# Nanobody mutations against a Synechococcus dual OB domain-containing protein

The target was a dual OB domain-containing protein from an unclassified Synechococcus, possibly a single domain of it.

Target sequence: MSYAKTIVCFANSRKMAGRCIAGKEWQNGEPGEWVRPVSSRPSHEVSEHERYYESGGDPELLDILCVSCDTPQPLPHQKENHVINPKHRWKKVGHLPWEDINSWLDNPENLWGTGESSYAGWNNRLSVGRESGVSLYLVPVEHLRLLVTRHQDTRILSVEYAASLYTRE

Starting nanobody, numbered sequentially along the chain: QVQLQESGGGLVQPGGSLRLSCAASGTIEDILQLGWYRQAPGKERELVASILFNGRTNYAESVEGRFTISRDNVKNTLYLQMNSLKPEDTAMYYCRDFLSNSWGQGTQVTVSS

All structures and mutation effects described here were predicted by computation, and none was measured.

## F53Y and R96Y

The F53Y/R96Y mutant ranked far worse than the starting nanobody, which remained the parent sequence. In CDR2, F53 had rested against target C66, K91 and V93, while R96 in CDR3 only grazed target N28. The mutant could not be placed reliably on the target, leaving the cause unclear.

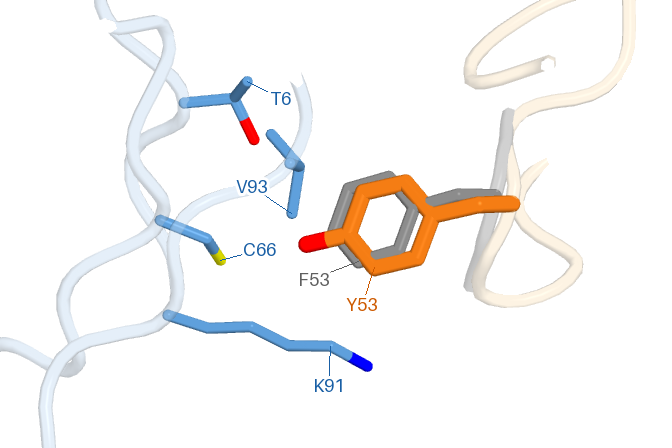
F53Y near target T6, C66, K91 and V93, with the old side chain gray, the new one orange and target residues blue. Dashes in these pictures mark polar contacts in a single prediction; the text counts only contacts that most of the models share.

## L32I, S50T, R96G and F98Y

Predicted binding was much weaker with L32I, S50T, R96G and F98Y. L32 in CDR1 had occupied a hydrophobic patch formed by target W26, I64 and V93. S50 in CDR2 had hydrogen-bonded to target N28, and F98 in CDR3 had lain against W26 and N28. With no dependable model, the loss could not be assigned to one mutation.

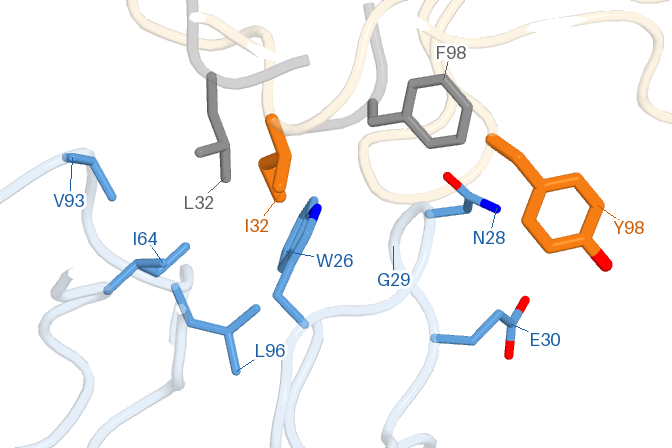
L32I and F98Y beside target W26, N28, I64 and V93.

## Q33D and N58T

Pairing Q33D with N58T ranked far below the parent sequence. Q33 in CDR1 had hydrogen-bonded to target W26 and N28, whereas N58 in CDR2 hardly reached N28. Aspartate is one carbon shorter and may have fallen short of those partners, though the mutant's placement was uncertain.

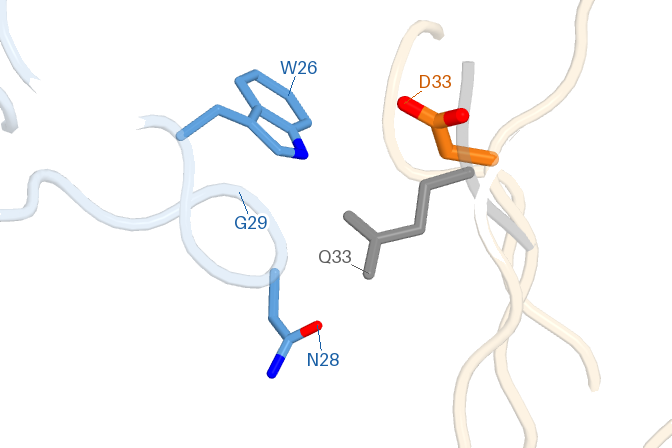
Q33D next to target W26, N28 and G29.

## L52M and R96K

The L52M/R96K mutant ranked better and became the parent sequence. L52 in CDR2 had only brushed target T6 and W26, but M52 settled against W26, plausibly because methionine is longer and more flexible. K96 made no lasting contact, and the binder's S50 lost its hydrogen bond to target N28. Neither mutation was tested alone.

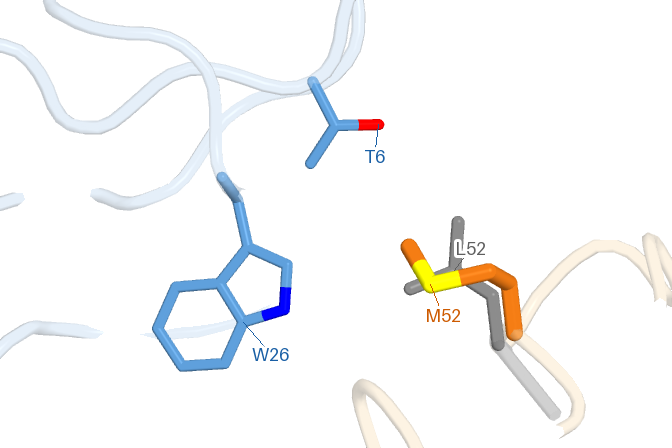
L52M alongside target T6 and W26.

## L32H and L99N

L32H with L99N made predicted binding much weaker. L32 had contacted target W26, I64 and V93, and L99 in CDR3 had leaned on W26. No trustworthy complex emerged, but polar side chains were probably a poor match for this hydrophobic surface.

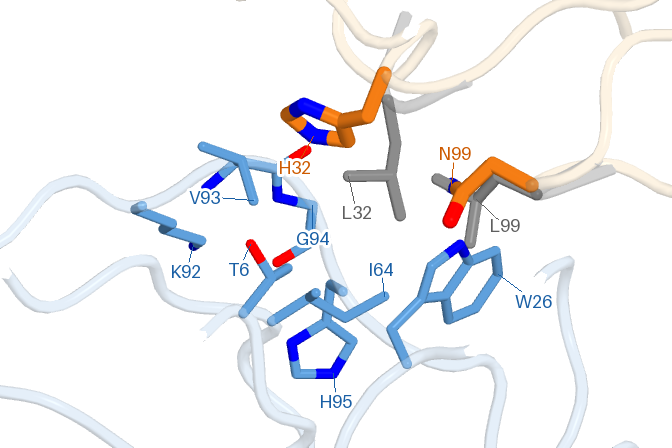
L32H and L99N near target W26, I64 and V93.

## D30N, Q33D, F98I and S100T

The mutant carrying D30N, Q33D, F98I and S100T ranked far worse. D30 in CDR1 had sat against target V93 and G94, while S100 in CDR3 had no consistent partner. Q33 and F98 had both engaged target N28, so shortening one and removing the other's ring may have undermined that site. The binding mode was unresolved.

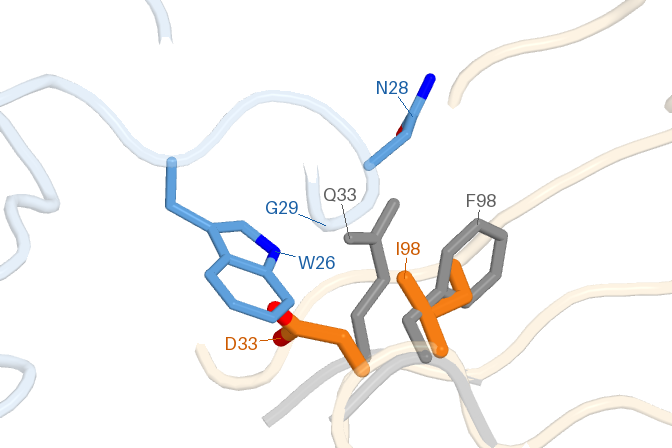
Q33D and F98I by target W26, N28 and G29.

## L32I, S50G, F98Y and L99N

Combining L32I, S50G, F98Y and L99N gave much weaker predicted binding. S50 had by now been marginal, but L32 and L99 had contacted target W26, and F98 had contacted N28. Those positions were the likelier sources of the loss, although no credible structure was available to confirm it.

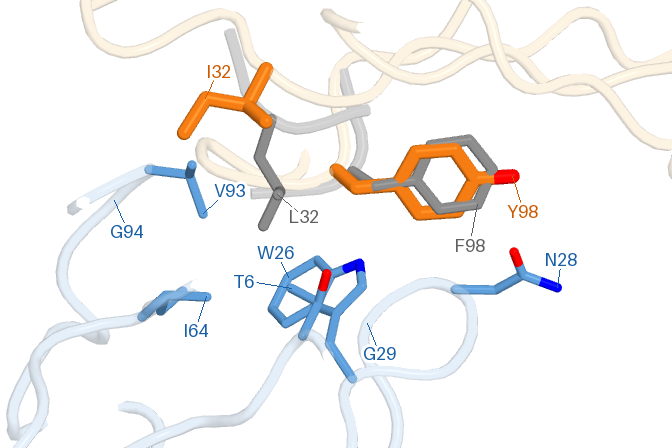
L32I and F98Y with target W26, N28, I64 and V93.

## L32V and Q33E

L32V and Q33E together strengthened predicted binding, and both entered the parent sequence. The smaller V32 retained leucine's contacts with target W26, I64 and V93. E33 kept the hydrogen bonds to W26 and N28, fitted against W26 and added a hydrogen bond to the N28 backbone. Glutamate has the reach of glutamine, and its carboxylate may have better suited these hydrogen-bond donors.

Elsewhere, the binder's M52 gained contact with target T6, F53 with K91 and F98 with W26. This suggested a closer overall fit, for which neither mutation could be credited alone.

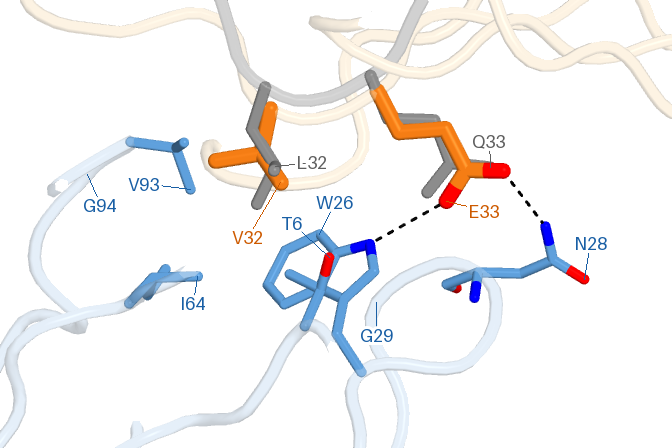
L32V and Q33E facing target W26, N28, I64 and V93.

## D30E, R56L, F98L and L99V

The ranking fell sharply with D30E, R56L, F98L and L99V. D30 had contacted target V93 and G94, and R56 in CDR2 had just skimmed A4. F98 and L99 had both covered target W26, which smaller replacements may have left exposed, though the mutant had no convincing placement.

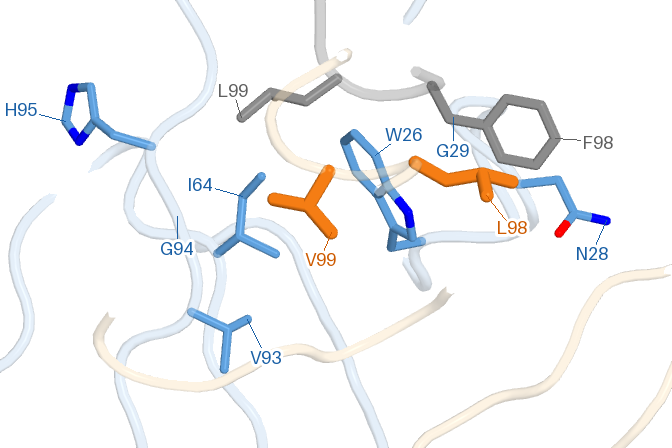
L99V and F98L near target W26, N28 and I64.

## M52L, F53L, F98W and L99R

Predicted binding was far weaker for the M52L, F53L, F98W and L99R mutant. M52 had contacted target T6 and W26, and F53 had spanned C66, K91 and V93. The CDR3 mutations brought a bulkier ring and a positive charge to positions that had faced target W26. Any of these could have contributed, and the model was too uncertain to distinguish them.

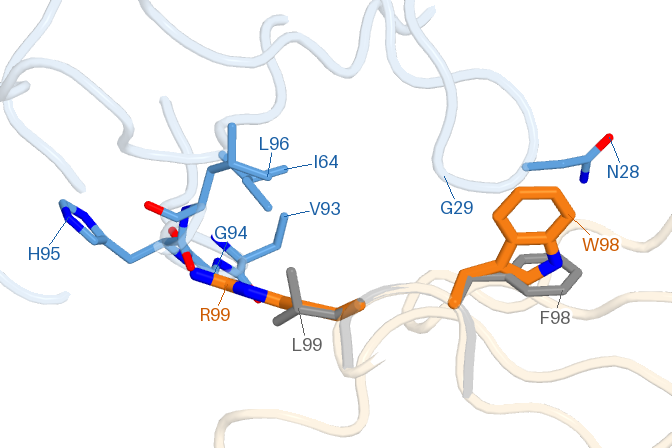
L99R and F98W beside target N28, I64, V93 and L96.

## V32I, S50A, F53H and L99I

With V32I, S50A, F53H and L99I, the nanobody ranked far worse. V32 and F53 had shared target V93, V32 and L99 had shared W26, and S50 had scarcely met N28. Both isoleucines preserved hydrophobicity, so shape may have mattered, but no reliable structure explained the result.

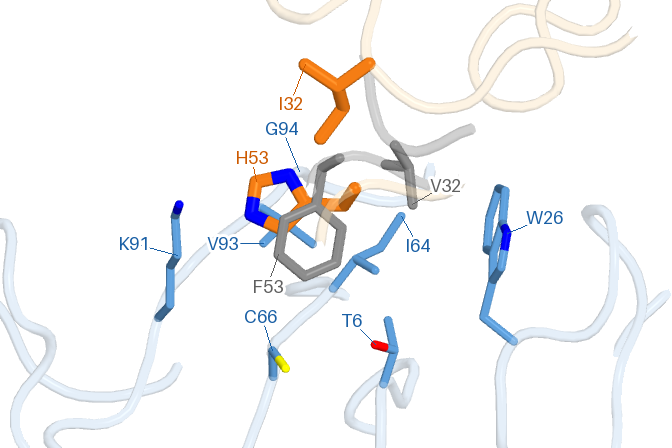
F53H and V32I near target T6, W26, C66 and V93.

## V32L, E33Q, K96R and F98L

V32L, E33Q, K96R and F98L greatly weakened predicted binding, and the mutant could not be positioned with confidence. The first three restored starting residues that had been compatible with a bound model. Suspicion therefore fell on F98L, which removed the ring next to target W26 and N28, although giving up E33's bond to the N28 backbone may also have counted.

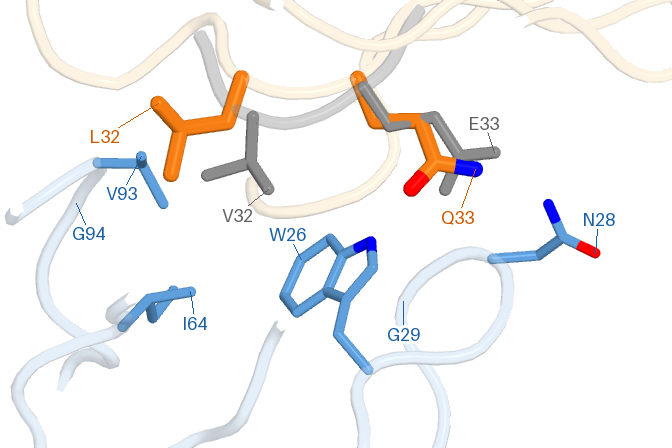
V32L and E33Q alongside target W26, N28, I64 and V93.

## D30T, V32P, F53Y and L99E

The D30T, V32P, F53Y and L99E mutant ranked far below the parent sequence. D30, V32 and F53 had all contacted target V93, and L99 had contacted W26. Proline could have distorted CDR1, and glutamate put a charge at a hydrophobic contact, but both explanations remained tentative without a settled pose.

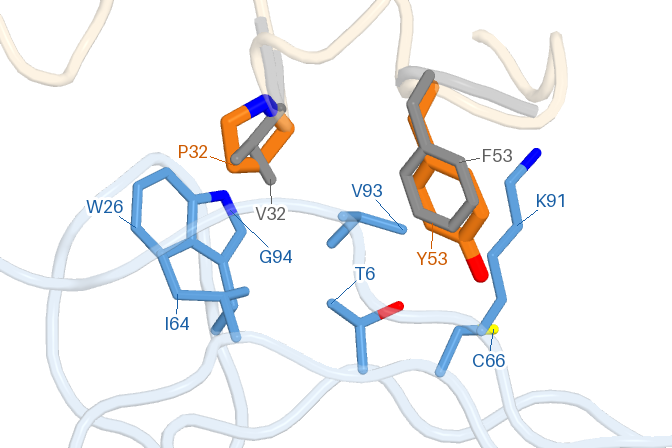
F53Y and V32P by target W26, I64, C66 and V93.

## D30N, F53H, G55D and N58S

Predicted binding was stronger with D30N, F53H, G55D and N58S, and all were carried forward. H53 kept phenylalanine's contacts with target C66 and V93, gave up K91 and formed a hydrogen bond to T6. A ring with polar nitrogens appeared to suit this partly polar spot, so the earlier loss involving F53H probably reflected its accompanying mutations.

N30 contacted target V93 and G94 as aspartate had. Positions 55 and 58 in CDR2 had no persistent contacts before or after. The new hydrogen bond was a plausible source of the gain, but F53H was not isolated.

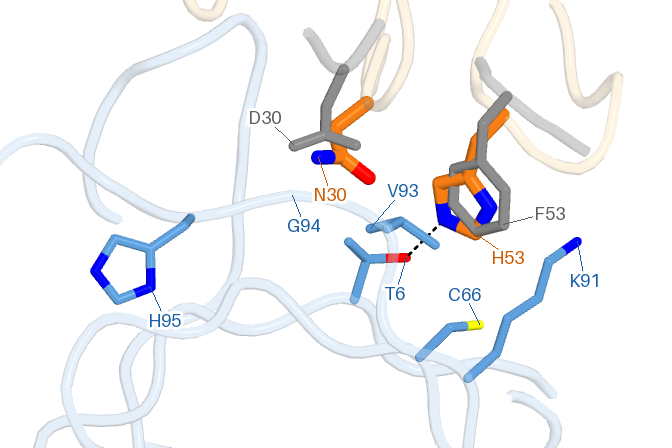
F53H and D30N near target T6, C66, V93 and G94.

## N30D and F98V

The N30D/F98V mutant ranked far worse. D30 only grazed target V93 and G94, where N30 had made firmer contact, and V98 kept target W26 but lost N28. New hydrogen bonds, from the binder's V32 backbone to the target V93 backbone and from S50 to target N28, did not compensate. Because earlier parent sequences had tolerated D30, losing the phenyl ring was the likelier cause.

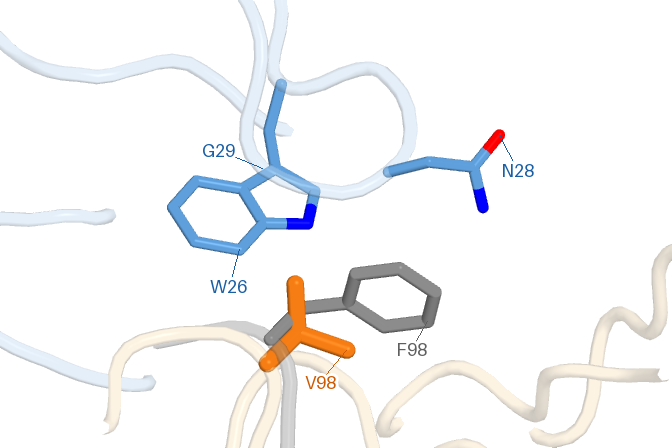
F98V next to target W26, N28 and G29.

## V32L, E33D, H53V and F98I

Predicted binding was much weaker with V32L, E33D, H53V and F98I. E33 had hydrogen-bonded to target W26 and N28, H53 had hydrogen-bonded to T6, and F98 had lain against W26 and N28. Aspartate shortened the reach at 33, while valine could not supply the side-chain bond at 53. No dependable complex showed which change mattered most.

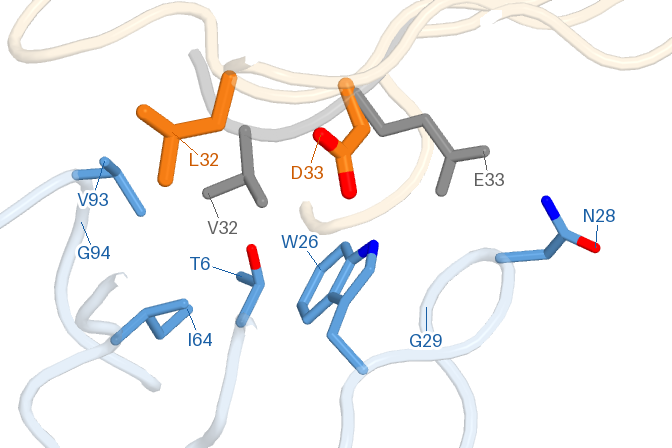
E33D and V32L beside target W26, N28, I64 and V93.

## The resulting design and the target's preferences

The best design carried D30N, L32V, Q33E, L52M, F53H, G55D, N58S and R96K. It ranked far better than the start, and its interface was predicted with confidence.

Final sequence: QVQLQESGGGLVQPGGSLRLSCAASGTIENIVELGWYRQAPGKERELVASIMHNDRTSYAESVEGRFTISRDNVKNTLYLQMNSLKPEDTAMYYCKDFLSNSWGQGTQVTVSS

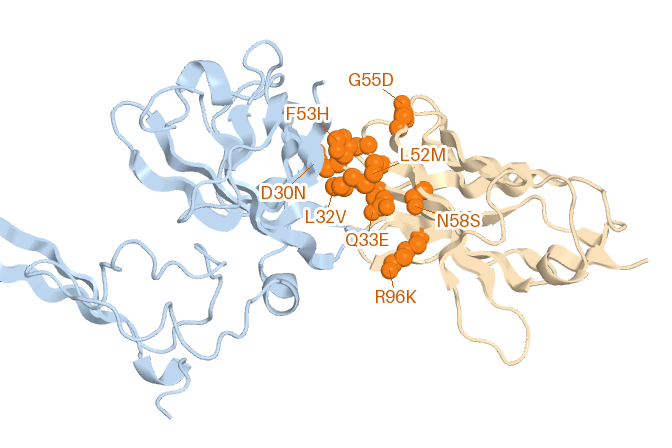
The whole final complex, with the target pale blue, the binder pale orange and side chains that differ from the start as orange spheres.

The predictions favored hydrophobic cover around target W26, I64 and V93, bordered by hydrogen bonds. In CDR1, they favored a compact valine at 32 on that patch, and a glutamate at 33 long enough to bond with target W26 and N28. Asparagine at 30 lay against target V93 and G94. In CDR2, they favored a flexible methionine at 52 against target T6 and W26, and a histidine at 53 that bonded to T6 while contacting C66 and V93.

In CDR3, they favored keeping F98 against target W26 and N28, and L99, which in the final model reached target W26, I64 and L96. Every mutant that changed either position ranked far worse, even with conservative replacements. So did all those with aspartate at 33, tyrosine at 53, or isoleucine, histidine or proline at 32. Since mutations always came in groups, these were choices to avoid provisionally rather than individually established penalties.